# Nonpolar patches and polar edges on a Flavobacterium transporter

The surface covered by this minibinder, on a transporter from Flavobacterium, consisted of strands rich in nonpolar side chains and an adjoining, more polar region of strands and loops. The 92-residue binder met it with two helices and two strands.

Target sequence: MMTNKFTKIAIVLVMITQMSYGQWNKGKGNGYYKLAASSLVADEHFTSAKEKDPNITRGNFVVSAYGEYGISDKIDLIAYVPLLARVYQNKQVSGKTGNTISDGEAVNSIGDIDLGIRYGILKNDLIALSGTLKLGLPTGKKSGGTDGSLQTGDGEFNQLLQLDLGVPFKISGHNWYGKIYSGFNNRNNGFSDEYHFGGEIGSKFYDKVFIALKSSNVRSFNNGNLVGTGQGIFANNVEYTNLGLEAAYYISTKFGVSLNYTEILSGKITYAAPTYSAGLFLDIQ

Starting binder: DDDDDYFYVIDDPEQKRENRKLLMEFLKIMIEMLEYLLKHSNPDSIPEFLRSFFKVMLKIFKILLEFLEKIDEKDEEYYKKNGPPTRPIKRR

Predicted starting complex, target first:
Amino acid sequence: MMTNKFTKIAIVLVMITQMSYGQWNKGKGNGYYKLAASSLVADEHFTSAKEKDPNITRGNFVVSAYGEYGISDKIDLIAYVPLLARVYQNKQVSGKTGNTISDGEAVNSIGDIDLGIRYGILKNDLIALSGTLKLGLPTGKKSGGTDGSLQTGDGEFNQLLQLDLGVPFKISGHNWYGKIYSGFNNRNNGFSDEYHFGGEIGSKFYDKVFIALKSSNVRSFNNGNLVGTGQGIFANNVEYTNLGLEAAYYISTKFGVSLNYTEILSGKITYAAPTYSAGLFLDIQ
Amino acid sequence: DDDDDYFYVIDDPEQKRENRKLLMEFLKIMIEMLEYLLKHSNPDSIPEFLRSFFKVMLKIFKILLEFLEKIDEKDEEYYKKNGPPTRPIKRR
């Protein structure tokens, strides 16, 4: 009959994309494919009041496959598959009595699969504009652990419609790009809809070393029906601003390794901890 | 008046072992698949760059698996001798 004051929080992992100079679409028959492992371990979370609060230690470990494939010069297919998602928490005991307040627990499963299609709306020497429809499928576990709070998926059917605007440019002989995006995520099972936006700037130096700085943002429309209930289930009205850095090395012209670091700068109802990721990728042009 | 709101979080060696075990199992499966693919594939049906990619993946996975196996052995010795650490939390 112990009460737990620590807030249960859904883990949000940002999918990593790579953009070629001046191009949004991959081109017919071209593709980018990555197998990656990601880790987040949080001792703190952002509250609904945007404050950092201590929590029991929770972690998320994901092994995932990501792919983009050009079925034509204007149409790409996109898939993200979290092949193994592990969400866990450490044991907690009373400082006064030594009695167990909560056991260590974990849920291991496939996560929520994303499937998308990108259409190249406009491309010229100055800009590239594309639109993407991405469907988030509720293939993960929406509830796990003794109190239901250990989740590998949100239990939603997400439909994200996104526009991306990219600009290629040169600095001192190196090809750079900048990108911004904006999107709307519709949800069917009672969670609030979301507004997504962000940006990325990057360069591939000497066809060998890719470096990119990224920001992604999620805001809630606060229009969902799941208000004031089920704190042990995937939280509603999550918001965040993150900042990420990718460094990749091309072992050959067609494949390499990448490292990613992402930190949540501010947020609501989400973990206050960085994500580390490493991957092996195949880049077919 | 702070005594009833004081908690300890156990740095849980079972969670660390389970994390490592899952990654090691995944690596073993991937190594077996890559070895089978490289041994039984027709060189004319797989582009050379793709065979090179699989070979690099295989080498990296074997190195990582060996590293994790060494950590697994040393962590067992450490926790047997020292016990797990704790982290205090005071309720607000």

All structures and binding changes described here were computed, not measured. Each mutant was made from and compared with the template, the best design up to that point.

## The helices and their flanking strands

The first mutant was L22S/F53V. Binder Leu22, in the first helix, had rested on target Arg86, and binder Phe53, in the second, among target Phe255, Leu280, Phe281 and Leu282. The modelled interaction became far weaker. Ser22 kept its contact and hydrogen-bonded to target Asn108, but Val53 only grazed target Leu282. Valine was probably too short for this nonpolar patch, although either replacement could have contributed.

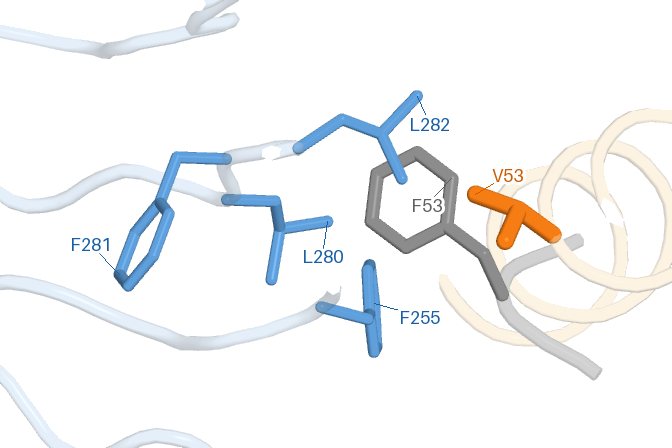
F53V beside target Phe255, Leu280, Phe281 and Leu282, with the old side chain gray, the new one orange and target residues blue. Only one of the repeated predictions is pictured each time, with dashes for its possible hydrogen bonds; the text counts only contacts that most of the models share.

Y8F/F61K/R87Y involved both strands and the second helix. Binder Tyr8 had paired with the backbone of target Val93, binder Phe61 had touched target Leu280, and binder Arg87 had bonded to target Asp43, Asn55 and Thr57. The mutant ranked lower. The binder shifted, placing Phe8 near target Gln92 and Tyr87 on target Lys91, while Lys61 made little contact. Losing the salt bridge to Asp43 and charging a nonpolar position may both have hurt.

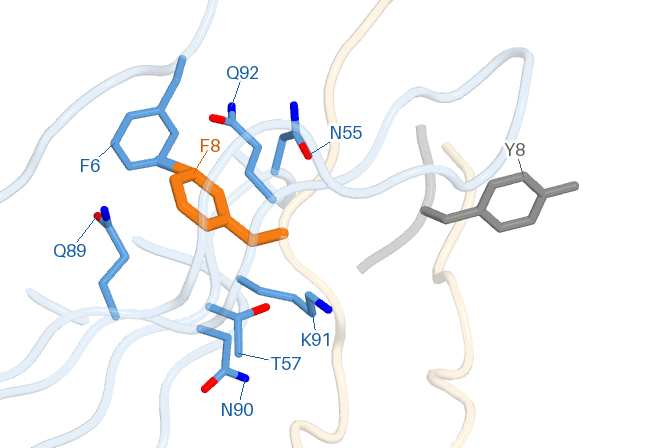
Y8F near target Phe6, Thr57, Gln89 and Gln92, with the old binder laid onto the new pose.

N19T/L23F altered the first helix, where Asn19 had hydrogen-bonded to target Arg86 and touched target Tyr88, and Leu23 had met target Phe61. The pair was predicted to boost binding, and this mutant became the template. Thr19 kept the hydrogen bond and lay against target Phe61, while Phe23 spanned target Ala37, Phe61 and Val63. Fuller coverage of nonpolar surface was the likely benefit, though the two replacements were not tested separately.

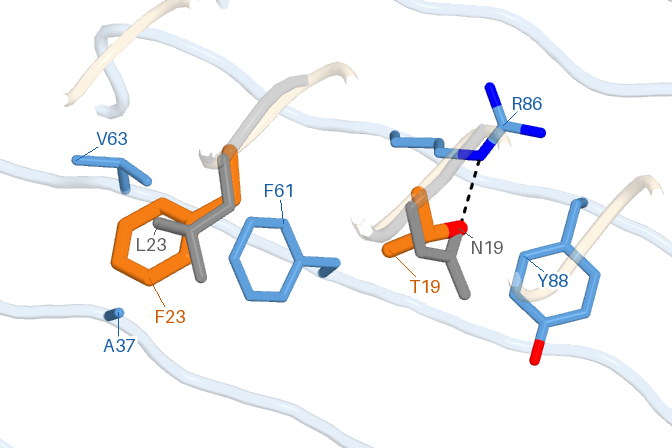
N19T/L23F with target Ala37, Phe61, Val63, Arg86 and Tyr88.

In D5N/R17H/F49Y, binder Asp5 and Arg17 had lacked stable target contacts, whereas Phe49, in the second helix, had touched target Lys254 and Ile284. The mutant ranked higher, and all three replacements were carried forward. Tyr49 additionally reached target Leu282, while Asn5 and His17 remained unengaged. In the first strand, Tyr8 paired with the backbone of target Gly95 and Asp11 hydrogen-bonded to target Gln92. Both the wider aromatic contact and the strand adjustment may have helped.

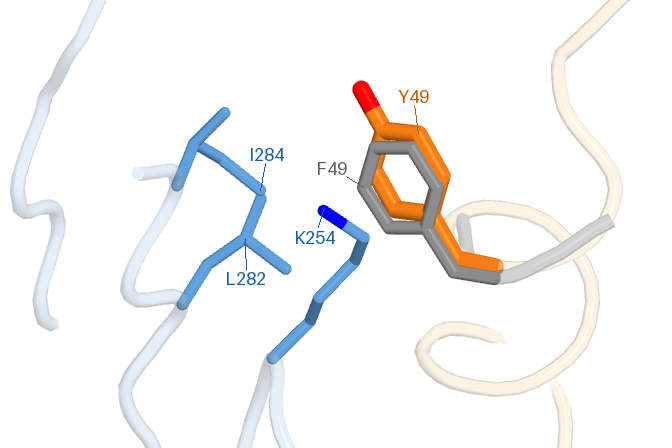
F49Y with target Lys254, Leu282 and Ile284.

## The first helix around target Arg86

Before D12N/Q15L/K16D, the backbone of binder loop residue Asp12 had bonded to target Asn90 and Lys91, Gln15 had hydrogen-bonded to target Arg86, and Lys16 had had no regular partner. This mutant was a poorer predicted binder. Asn12 only brushed target Asn90, and Leu15 bonded to the arginine through its backbone instead. A new hydrogen bond from Asp16 to target Tyr88 apparently did not compensate.

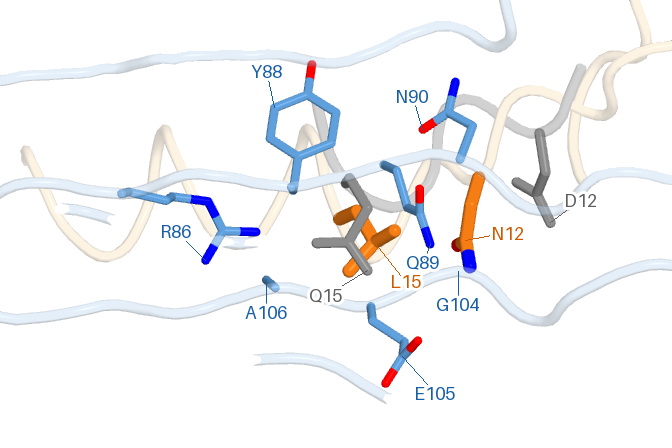
D12N/Q15L with target Arg86, Tyr88, Asn90 and Gly104.

T19P/F23L replaced the binder's threonine, beside target Phe61 and Arg86, and its ring over target Ala37, Phe61 and Val63. Predicted binding diminished sharply. Pro19 still touched the arginine but lost the hydrogen bond, and Leu23 reached only target Phe61. Proline, which lacks a backbone amide hydrogen, may also have strained the helix.

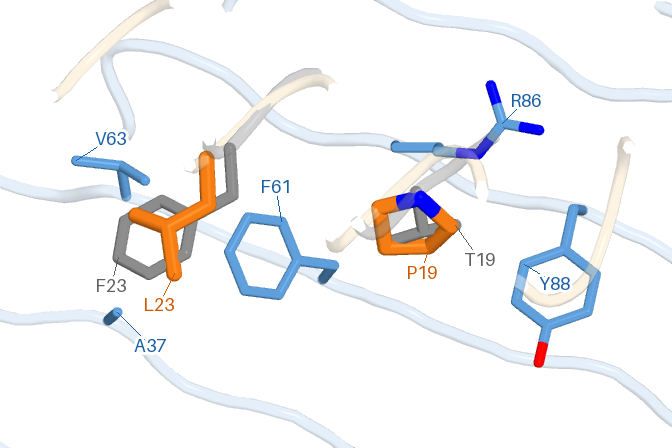
T19P/F23L with target Ala37, Phe61, Val63, Arg86 and Tyr88.

F23L/F61L removed the same ring together with that of binder Phe61, which had lain on target Leu280. The modelled interaction weakened. Leu23 again missed target Ala37 and Val63, and Leu61 scarcely reached its partner. Nonpolar character alone seemed insufficient without the reach of the rings.

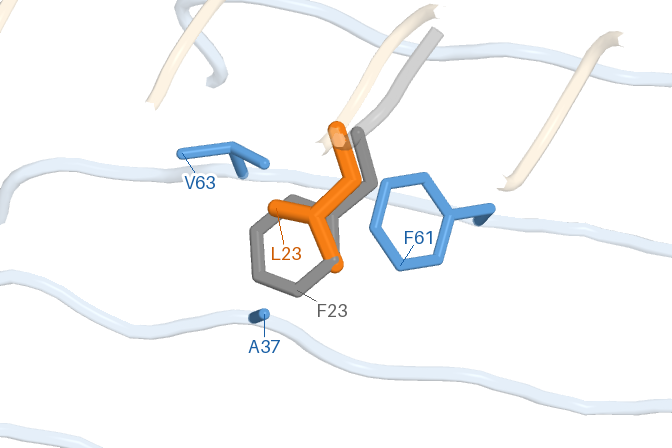
F23L with target Ala37, Phe61 and Val63.

E18Q/T19I changed two binder neighbors of target Arg86: Glu18 had skimmed it, and Thr19 had hydrogen-bonded to it. The result ranked below the template. In a shifted pose, Gln18 leaned on the arginine, while Ile19 met target Phe61 and Tyr88. Isoleucine branches like threonine but has no hydroxyl, so the missing hydrogen bond was a plausible cause.

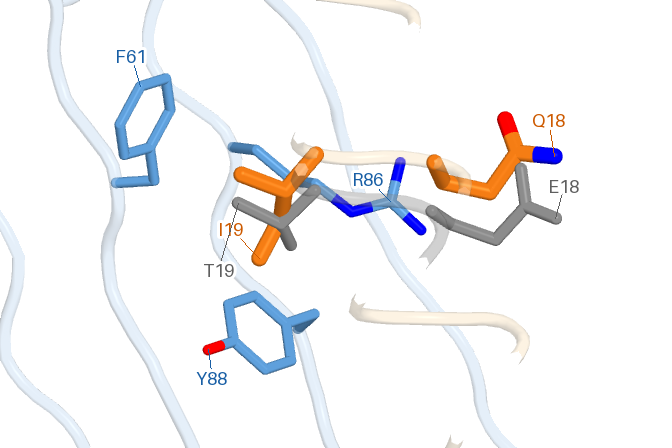
E18Q/T19I with target Phe61, Arg86 and Tyr88.

P13V/T19D exchanged binder Pro13, a loop residue without lasting contacts, and the threonine bonded to target Arg86. It gave a poorer predicted binder. Val13 stayed unengaged, while Asp19 kept the packing and formed a salt bridge with the arginine. These local contacts did not explain the decline, though stripping water from a carboxylate can cost more than an ion pair returns.

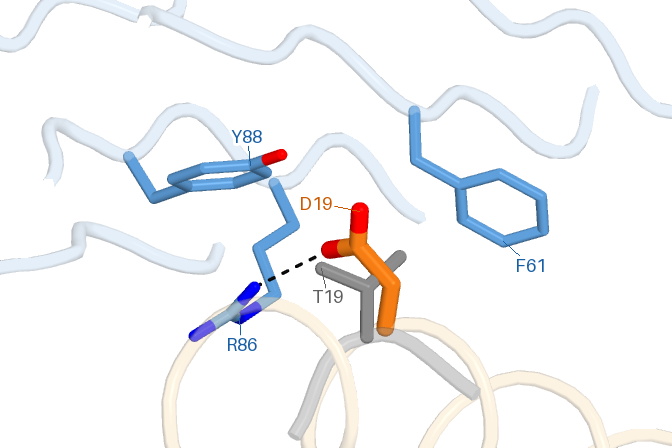
T19D with target Phe61, Arg86 and Tyr88.

In Q15L/S52D, binder Gln15 had engaged target Arg86, Tyr88 and Asn90, and binder Ser52 had rested on target Phe255. The replacements were predicted to diminish binding. Leu15 met target Tyr88, Gly104 and Glu105 but offered the arginine only a backbone bond, and Asp52 remained against the aromatic ring. Losing the amide or placing charge on a nonpolar surface could each have been responsible.

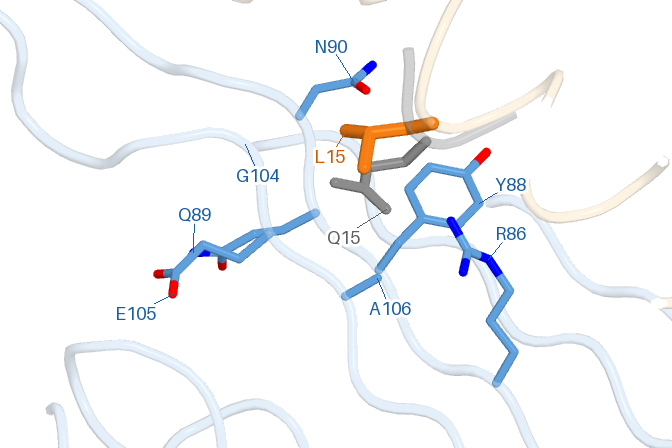
Q15L with target Arg86, Tyr88, Asn90, Gly104 and Glu105.

D12L/L22D swapped a charged and a nonpolar side chain. Binder Asp12 had adjoined target Asn90 and Lys91, and binder Leu22 had covered target Leu84 and Arg86. The mutant ranked lower. Leu12 touched the lysine but lost its backbone bonds, while Asp22 formed a salt bridge with target Arg86 and a hydrogen bond with target Asn108. As with Ser22, new polar bonds may have been a poor trade for leucine's bulk.

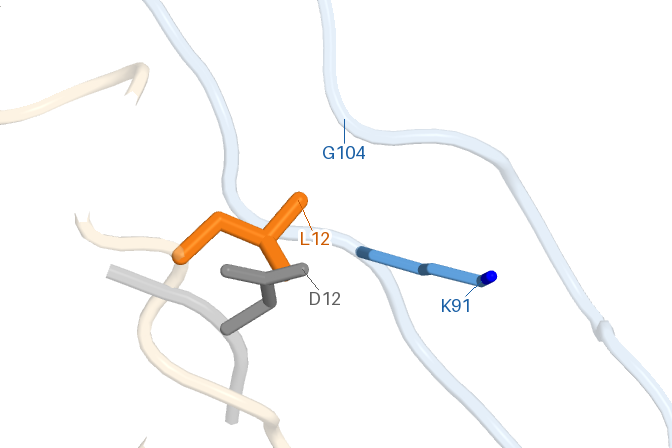
D12L with target Lys91 and Gly104.

## The aromatic side chains of both helices

Y49H/M57L concerned the second helix, where Tyr49 had spanned target Lys254, Leu282 and Ile284, and Met57 had met target Leu280. The modelled interaction grew weaker. Leu57 preserved its contact, but His49 retained only the lysine. The smaller, more polar ring probably suited the aliphatic surface less well.

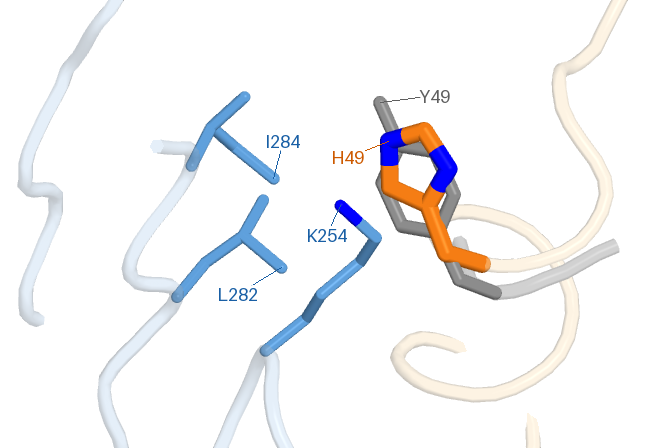
Y49H with target Lys254, Leu282 and Ile284.

Before V9P/D11T/F23W, binder Val9 had touched target Gln92 and Ile101, binder Asp11 had hydrogen-bonded to target Thr57, Asn90 and Gln92, and binder Phe23 had covered its nonpolar patch. This combination ranked lower. The binder moved, leaving Pro9 and Thr11 with glancing contacts and losing backbone pairing with target Val93 and Gly95. Trp23 kept target Ala37 and Val63 but missed Phe61. Proline probably disturbed the strand, obscuring the effect of the larger ring.

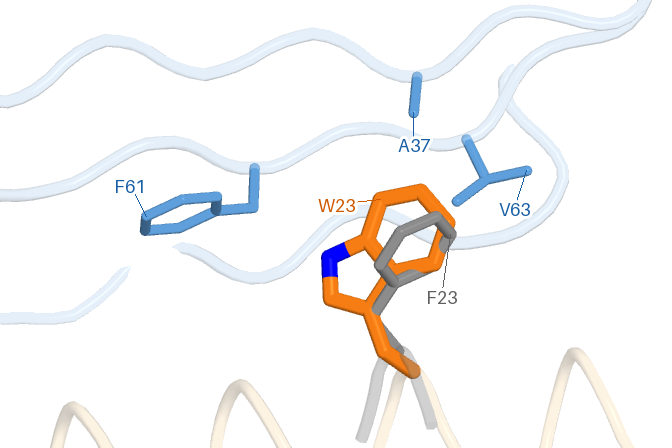
F23W with target Ala37, Phe61 and Val63.

F23R/M30K replaced binder Phe23, over target Ala37, Phe61 and Val63, and binder Met30, which had just reached target Leu35. The mutant was a far poorer predicted binder. Arg23 retained only target Phe61, and Lys30 grazed target Leu35 and Val63. Both charges faced nonpolar side chains, which probably offered little in exchange for lost water.

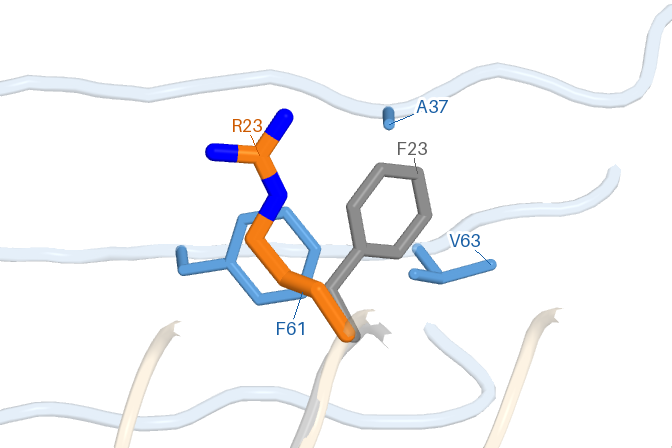
F23R with target Ala37, Phe61 and Val63.

## The second strand and other contacts

In Q15S/V56I/K90W, binder Gln15 had bonded to target Arg86, binder Val56 had touched target Phe255, and Lys90, in the second strand, had formed a salt bridge with target Asp53. Predicted binding fell. With the binder repositioned, Ile56 added target Ile251, but Ser15 bonded to the arginine only through its backbone and Trp90 merely brushed target Pro54. The lost polar interactions may have outweighed the added packing.

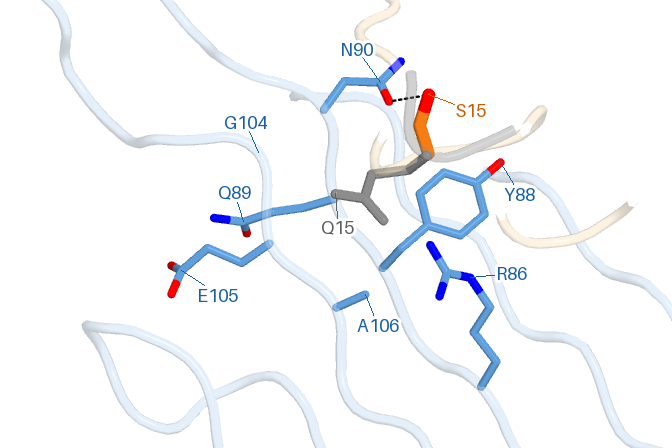
Q15S with target Arg86, Tyr88 and Asn90.

P88K/I89V/R91A lay near the binder's C terminus. Pro88 had lightly touched target Pro54, Ile89 had grazed target Pro54 and Gln92, and Arg91 had had no stable partner. The ranking was essentially unchanged, and the template was retained. Val89 settled on target Pro54 and Ala91 on target Phe6, while Lys88 stayed free, suggesting a tolerant periphery.

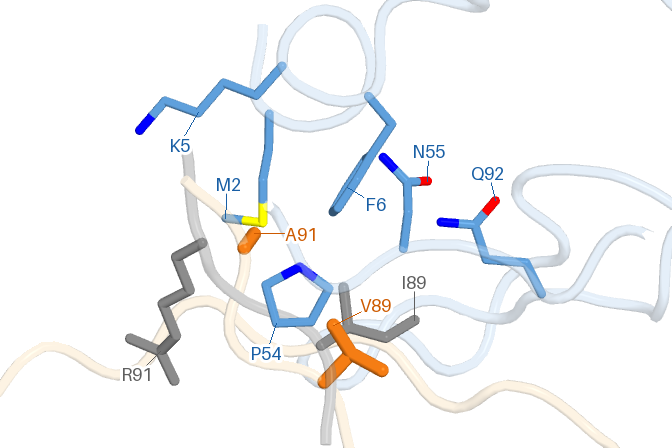
I89V/R91A with target Lys5, Phe6, Pro54 and Gln92.

## The interface as a whole

The best design carried D5N/R17H/N19T/L23F/F49Y. It ranked far above the starting binder, and its interface was predicted with confidence.

Final binder: DDDDNYFYVIDDPEQKHETRKLFMEFLKIMIEMLEYLLKHSNPDSIPEYLRSFFKVMLKIFKILLEFLEKIDEKDEEYYKKNGPPTRPIKRR

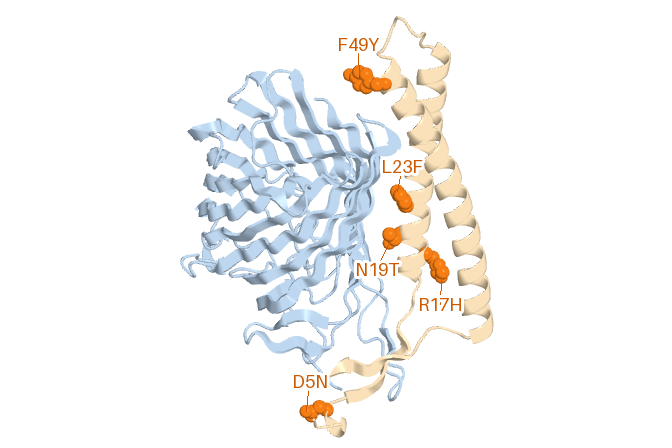
The final complex, with the target pale blue, the binder pale orange and side chains that differ from the start as orange spheres.

Because every mutant combined replacements, preferences at single positions remained inferences. On the nonpolar strands, the predictions favored aromatic binder side chains: Phe23 across target Ala37, Phe61 and Val63, and Tyr49, Phe53 and Phe61 along the patch formed by target Phe255, Leu280, Leu282 and Ile284. Around target Arg86, they favored hydrogen bonds from binder Gln15 and the small, neutral Thr19, with Leu22 supplying nonpolar bulk. At the polar edge, they favored backbone pairing by binder residues 8 to 12, supported by the charged side chains of binder Asp11, Arg87 and Lys90.

The changes to avoid, according to the predictions, were shrinking the aromatic side chains, setting charges against nonpolar patches, giving up the side-chain hydrogen bonds to target Arg86, and placing proline within the contacting helix or first strand.